Designing a nanobody against a helical site on an actinomycete hydroxylase

The chemical problem at this site on the hydroxylase from Actinomycetes was its mixed character. Hydrophobic side chains lay among polar and charged ones, spread over helices and an adjoining loop. A binder had to cover the greasy parts without stripping water from polar groups and leaving them unpaired. Every structure and effect described here came from computational prediction rather than measurement.

Target sequence: MSEQAQAPGITDEHPGVSALLAVLAYGELAAFERLAKESEMAPDLRGRIAVGSMAATQMRNFEKLAAELESRGQDVVEATAPFQPVISRYHARTTPRNWNEALVKAYIGDGLAADFYSEIARALPDEASAAVSEVLADTSESDFVVQRVRDAITANPALRSPLTLWGRRLLSDAITQAQEVLATRDELSALIFESSADLPGIAQFFESLQTRHAERMATLGLG

Starting nanobody (VHH, 124 residues): QVQLVESGGGLVQAGGSLRLSCAASGFTNDFYFMAWFRRAPGKEREFVAAINWNSGSTYYTDSVKGRFTISRDHAKNTVSLQMNSLRPEDTAVYYCARILLIGLPRDRGYADYWGQGTRVTVSA

Predicted structure:
Amino acid sequence: MSEQAQAPGITDEHPGVSALLAVLAYGELAAFERLAKESEMAPDLRGRIAVGSMAATQMRNFEKLAAELESRGQDVVEATAPFQPVISRYHARTTPRNWNEALVKAYIGDGLAADFYSEIARALPDEASAAVSEVLADTSESDFVVQRVRDAITANPALRSPLTLWGRRLLSDAITQAQEVLATRDELSALIFESSADLPGIAQFFESLQTRHAERMATLGLG
Amino acid sequence: QVQLVESGGGLVQAGGSLRLSCAASGFTNDFYFMAWFRRAPGKEREFVAAINWNSGSTYYTDSVKGRFTISRDHAKNTVSLQMNSLRPEDTAVYYCARILLIGLPRDRGYADYWGQGTRVTVSA
Repeated sequence: MSEQAQAPGITDEHPGVSALLAVLAYGELAAFERLAKESEMAPDLRGRIAVGSMAATQMRNFEKLAAELESRGQDVVEATAPFQPVISRYHARTTPRNWNEALVKAYIGDGLAADFYSEIARALPDEASAAVSEVLADTSESDFVVQRVRDAITANPALRSPLTLWGRRLLSDAITQAQEVLATRDELSALIFESSADLPGIAQFFESLQTRHAERMATLGLG
Repeated sequence: QVQLVESGGGLVQAGGSLRLSCAASGFTNDFYFMAWFRRAPGKEREFVAAINWNSGSTYYTDSVKGRFTISRDHAKNTVSLQMNSLRPEDTAVYYCARILLIGLPRDRGYADYWGQGTRVTVSA
């Protein structure tokens, strides 16, 4: 007796599956650290609490992905360590200089993560997909962030142009980071090319990523 | 700015070999893939082979595995496709492409540069 219906292509044992979980996990940990630090920039206690709550959500997401890695026999430190340099460079290049830039980065970063999680969940074997989808169920405090950015622009319209450029840089640097990860980790490149070589599907995903980013920028009142 | 120029196409009998070459210039980083695609008459362009420019790792469509070999030469800035045991169904125009998987303008899709193509004809 056996349930032998396995999808062709990616199996749970493909080394790219663990690498994807690990890069997502390190991304959550790094986001937690940055959000916690950036909450100190808040001009009031409500802002500090909101961004601190977002940081706590990212740490919870890390713990869920770390638990999934451990259930697969992975040492979380060893699995995530290779991604520390590339993700640290991204955050160093995208260090907010003020509270409004911190809010924009928090909103845009959360949105980009959600887009990647959704696409990755669709492509992974059932157990890995469930772990990634569980992270998606944790919502952020995005309504507060959107309201604060829009209010800042209303109070000082001169902020719109520099914040628009900031948001464009955040997307550009995130894409560069993702490209570096894909090009330097053969187990991840193998997922792309060995999973039917669906280059048009990958291009469609990144087209949709840019479209969703534009929608998020518009939601913030930015062009 | 990257420019891609293919060479090495021609007419060959089934079972024969050809070596295609693609000269690249103007690259700015190592985080990309070089690839060969082909388009047979009346068909869509299809993936043949790719190589990670940095690591040298290679990928092939199933129909060419074991017969085609992609390679790169950093010193000459070239990528090559050695095609052995050629079959009539390999007849196509072969294109060299640079693949950036992320960050391309909408009208370029997954590749930011395409060569003009080199014709390969495999006679029965």

Numbering is sequential along each chain, with no antibody scheme. All mutations were in the binder. Each variant was built from and compared with the reference, meaning the best design up to that point, initially the starting nanobody.

1. A50R/I102Y changed A50 in CDR2, which lay against target F193, and I102 in CDR3, which touched target I175 and Q179. The binder bearing both was predicted to underperform the reference, and they were dropped. Its position on the target was uncertain. A long, charged arginine may have crowded F193, or tyrosine may have fitted poorly, but the two effects could not be separated.

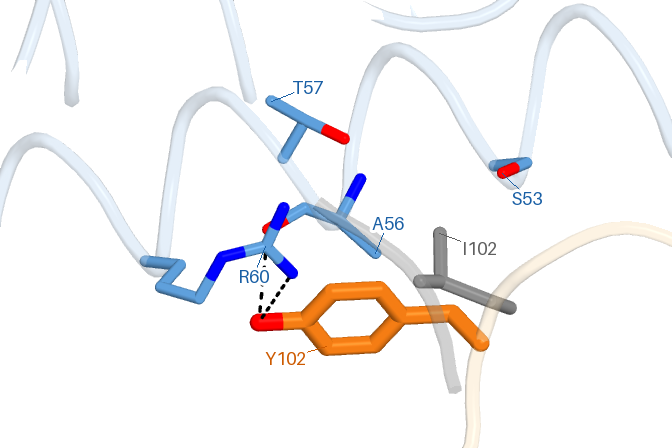
I102Y near target S53, A56, T57 and R60, with the reference laid onto the variant's pose, the old side chain gray, the new one orange and target residues blue. The close-ups each come from a single predicted structure, whose polar contacts are dashed; the text follows the consensus of the predictions, so the two can differ.

2. I99L moved the branch point of a CDR3 side chain that rested on target L199. Carrying I99L, the binder was expected to bind about as well as the reference, which stayed in place. Leucine also reached L199, suggesting that either aliphatic shape served this contact.

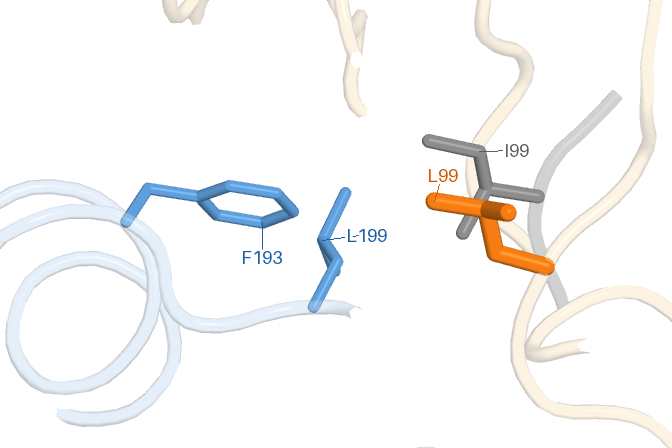
I99L beside target F193 and L199.

3. F33Y/Y110G altered F33 in CDR1, which contacted target A183, S189 and F193, and Y110 in CDR3, which covered target L199, P200 and A203. The predicted call was reduced binding, so neither was kept. No reliable complex emerged. Glycine removed a broad ring and freed the backbone, while tyrosine added a hydroxyl to a largely nonpolar contact, and either could have been costly.

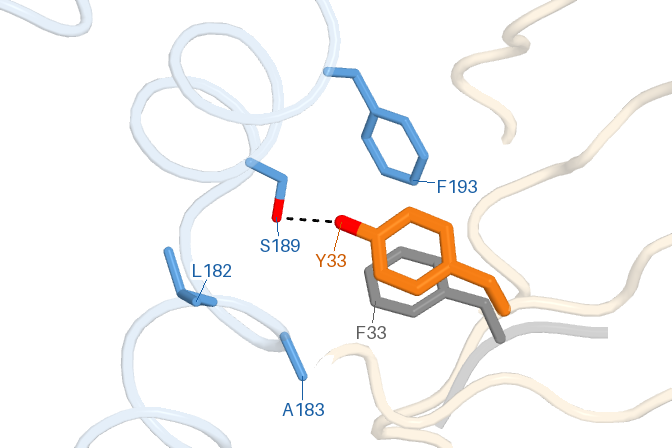
F33Y with target L182, A183, S189 and F193.

4. L100P/L101F/Y110G fell entirely within CDR3, where L100 grazed target Q179, L101 met target L182, and Y110 lay over target L199, P200 and A203. Predicted affinity was compromised, and the reference stood. The new contacts were too uncertain to interpret. Proline restricts the backbone and lacks an amide hydrogen, so it may have distorted the loop, although the ring gained at 101 or lost at 110 could also have been responsible.

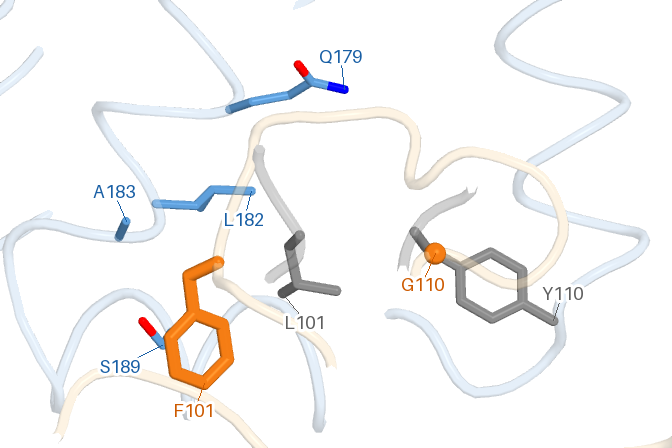
L101F/Y110G with target Q179, L182, A183 and S189, the reference overlaid on the variant's pose.

5. Y59I/Y110A replaced Y59 in CDR2, which leaned on target S189, A190 and F193, and again took away the ring over target L199, P200 and A203. Modelled binding dropped, and the pair was discarded. The binder could not be placed with confidence. Loss of aromatic surface was a plausible cause, consistent with the Y110G variants, though none of these changed position 110 alone.

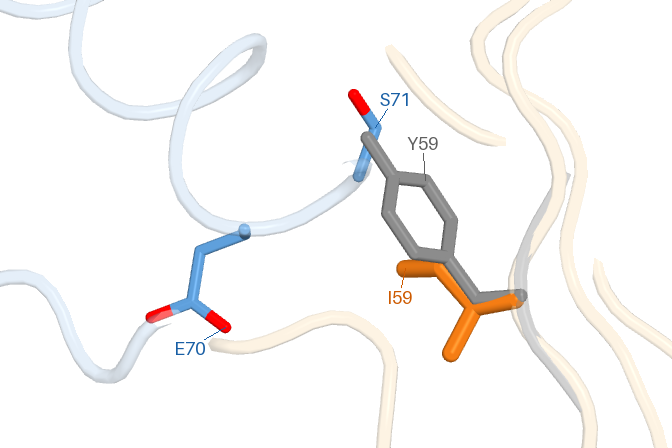
Y59I near target E70 and S71, with the reference superposed on the variant.

6. L101Y put a phenol in place of the CDR3 leucine that touched target L182. For binding to the target, it was predicted to be detrimental, and leucine stayed. This loss belonged to a single mutation, but there was no dependable structure to explain it. The rigid ring may have been too bulky, or its hydroxyl hard to bury.

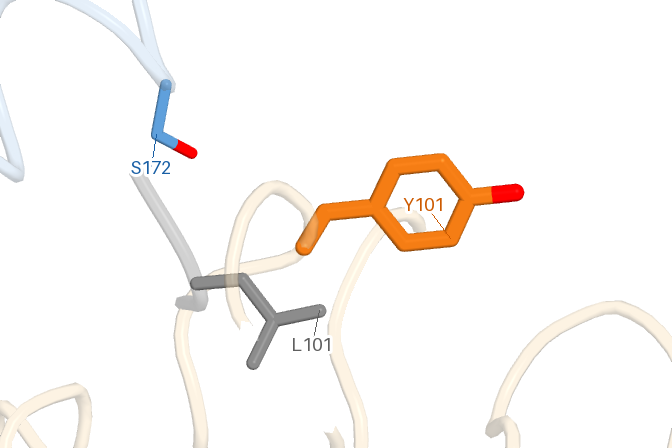
L101Y near target S172, with the reference laid onto the variant's pose.

7. I102T/R106K changed the CDR3 isoleucine next to target I175 and Q179, along with the CDR3 arginine that formed a salt bridge with target E207. The binder bearing these underperformed the reference in the prediction and was set aside. Its binding geometry remained unresolved. Threonine offers less nonpolar surface, and lysine keeps the charge without arginine's broad hydrogen-bonding group, so either might have weakened a contact.

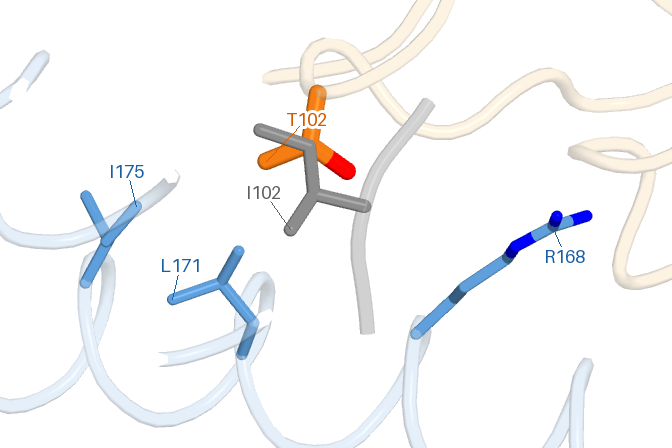
I102T with target R168, L171 and I175, the reference overlaid on the variant's pose.

8. I99L/L101F/Y110F changed CDR3 at I99, which touched target L199, at L101, which touched target L182, and at Y110, which covered target L199, P200 and A203. Carrying all three, the binder was predicted to bind better and became the reference. It also shifted on the target. Binder F101 settled among target F116, I175, A178, Q179, L182, I202 and F206, binder F110 met target I202, A203 and F206, and L99 had no consistent partner.

Elsewhere, the backbone hydrogen bond to target Q179 passed from binder F31 to L100. Binder N52 packed against target A183, and N54 bonded to that residue's backbone. Binder F33 lost target F193, and framework F37 lost target L199. Seating CDR3 in a hydrophobic pocket probably outweighed these losses, but no one mutation could be credited.

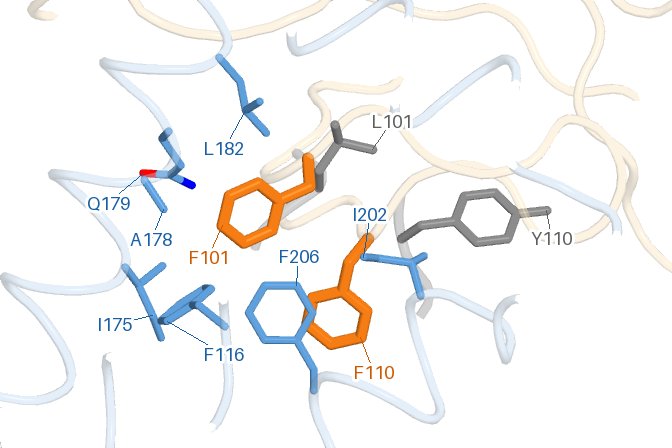
L101F/Y110F among target F116, I175, A178, Q179, L182, I202 and F206.

9. L100I/G109F/F110L altered CDR3 of the new reference. L100 had bonded through its backbone to target Q179, G109 had skimmed target I202, and F110 had rested on target I202, A203 and F206. The predicted call was greatly reduced binding, and none was retained. No trustworthy arrangement was found. Branching next to the bonded backbone, bulk in place of glycine, and another loss of the ring at 110 were all possible causes.

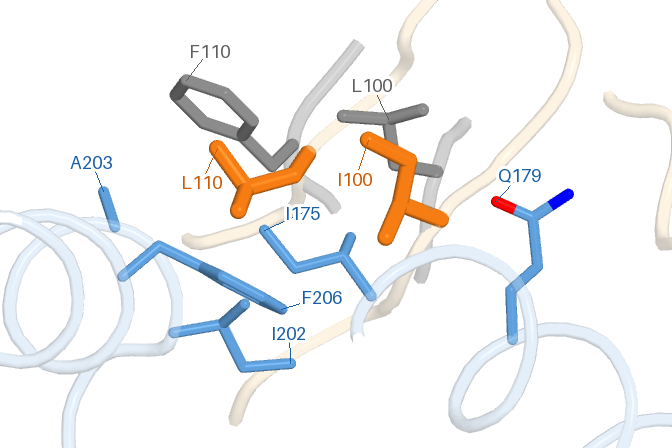
L100I/F110L with target I175, Q179, I202, A203 and F206.

10. P105G/F110Y replaced the CDR3 proline lying against target F193 and restored a hydroxyl to the ring on target I202, A203 and F206. Predicted affinity improved, making this the reference. Y110 kept the same partners, while G105 only brushed target S196, A197, L199 and P200. The gains lay nearby: binder L104 contacted target I192 and made a main-chain hydrogen bond with target I202, and binder D107 bonded to the backbone of target A203. Binder N54 lost its bond to target A183. Glycine may have let the loop adopt a shape that proline prevented, although this comparison could not exclude a contribution from F110Y.

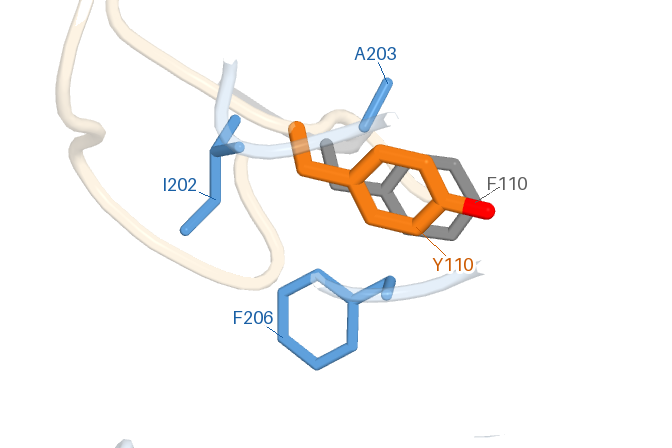
F110Y beside target I202, A203 and F206.

11. S55G/G103V changed S55 in CDR2, a hydrogen-bond partner of target D186, and G103 in CDR3, which lightly touched target I192, F193 and I202. Computed binding fell steeply, so the reference was unchanged. The complex was too uncertain to yield contacts. Removing the serine hydroxyl presumably cost its bond, and valine may have lacked the room or backbone freedom that glycine had.

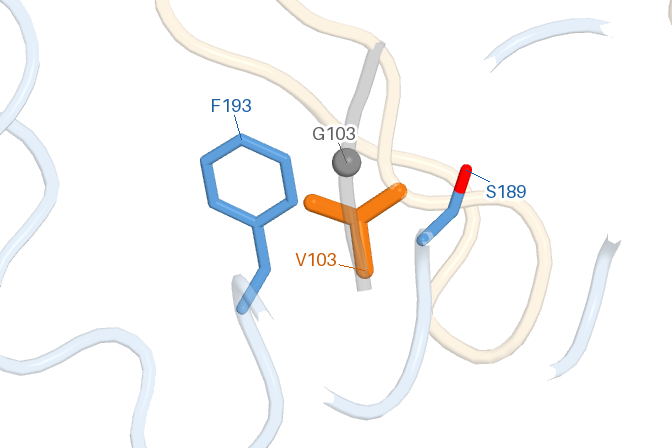
G103V near target S189 and F193, with the reference superposed on the variant.

12. F101L returned leucine to the CDR3 position where phenylalanine now contacted target I175, A178, Q179, L182 and F206. For binding, it was predicted to be beneficial, and the variant became the reference. L101 sat against target F116, I175 and A178. Binder F33 and A50 gained contact with target F193, and N54 recovered its bond to the target A183 backbone, while D107 lost its bond to target A203. The smaller side chain may have let CDR1 and CDR2 settle closer. Phenylalanine had arrived in a favorable combination, yet leucine was preferred in this background.

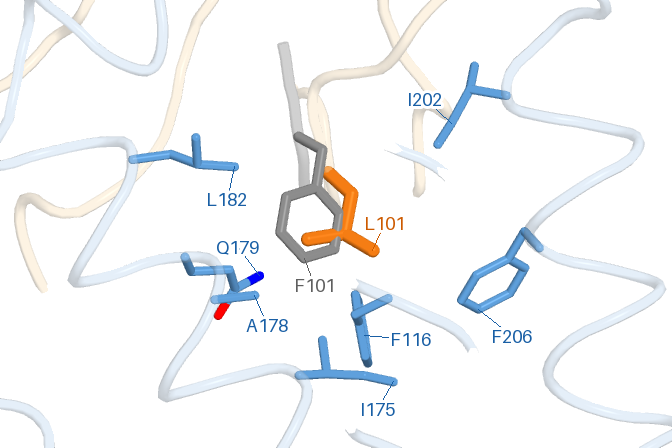
F101L among target F116, I175, A178, Q179, L182, I202 and F206.

13. F33Y/L100V/R106K involved CDR1 and CDR3. F33 had touched target L182, S189 and F193, L100 had touched target F206 and bonded through its backbone to target Q179, and R106 had shared a main-chain hydrogen bond with target A197. The binder bearing these was predicted to fall far short of the reference and was not kept. Y33 hydrogen-bonded to S189 but lost L182 and F193. V100 touched Q179 without the bond or the F206 contact, and K106 merely grazed target A197, L199 and G201. The bond from binder N54 to target A183 also disappeared. The new polar contact apparently could not repay the lost packing and backbone bonds.

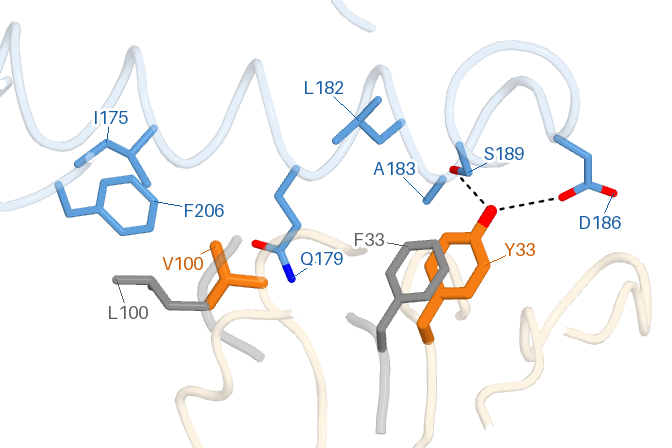
F33Y/L100V with target I175, Q179, L182, A183, D186, S189 and F206.

14. F33M/L104S changed the CDR1 ring on target L182, S189 and F193, together with L104 in CDR3, which lay among target E119, R122, A123, I192 and L199 and bonded main chain to main chain with target I202. Carrying both, the binder was expected to bind far worse, and the reference remained. Its placement was unreliable. Serine probably could not fill the space left by leucine, and flexible methionine may have been a poor substitute for a flat ring.

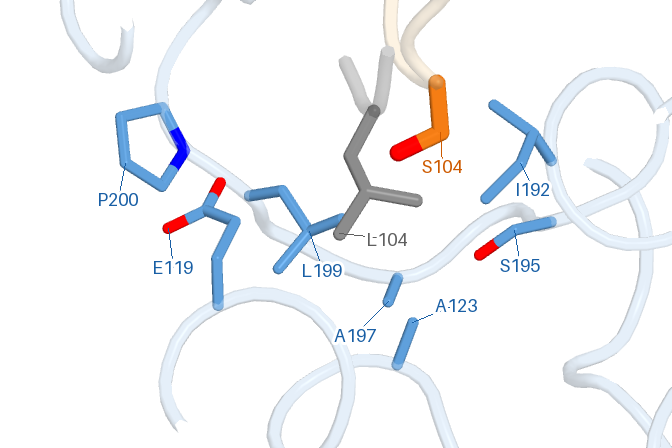
L104S with target E119, A123, I192, S195, A197, L199 and P200.

The best design overall was variant 12, with a confidently modelled interface and far better predicted binding than the start. Its sequence was: QVQLVESGGGLVQAGGSLRLSCAASGFTNDFYFMAWFRRAPGKEREFVAAINWNSGSTYYTDSVKGRFTISRDHAKNTVSLQMNSLRPEDTAVYYCARLLLIGLGRDRGYADYWGQGTRVTVSA

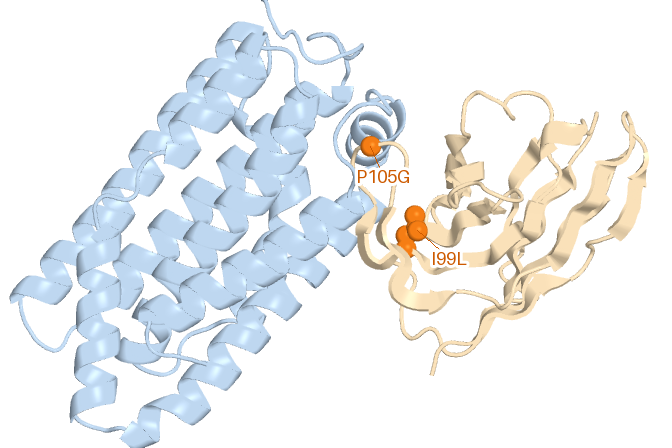
The whole final complex, with the target pale blue, the binder pale orange and the changes from the start, I99L/P105G, as orange spheres.

Positions 101 and 110 had reverted, leaving only I99L/P105G. Since I99L alone made little predicted difference, P105G was the likely key, though it was never tried without L99.

For this target, the predictions favored a hydrophobic CDR3 with glycine at 103 and 105. Aliphatic side chains carried much of the interface: L100 on target F206, L101 on target F116, I175 and A178, I102 on target L182, S189, I192 and F193, and L104 among target E119, R122, A123, I192 and L199. An aromatic ring at 110 covered target I202 and F206. Binder F33, F47, Y59 and the small A50 surrounded target F193, while binder F31 lay over target E180, A183 and T184.

Around that core, the favored design used small polar groups in CDR2, with N52, S55 and S57 bonding to target D186, and N52 and N54 to the target A183 backbone. The main chain of binder L100, L104 and R106 bonded to target Q179, I202 and A197 respectively, and binder R108 reached the backbone of target I192, F193 and S195.

The clearest thing to avoid was an aromatic residue at 101, where leucine was predicted to be better in both direct comparisons. With less certainty, because the mutations came in combinations, the predictions also disfavored removing the ring at 59 or 110, replacing F33, S55, L100 or R106, making 102 or 104 polar, and adding bulk at 50, 103 or 109.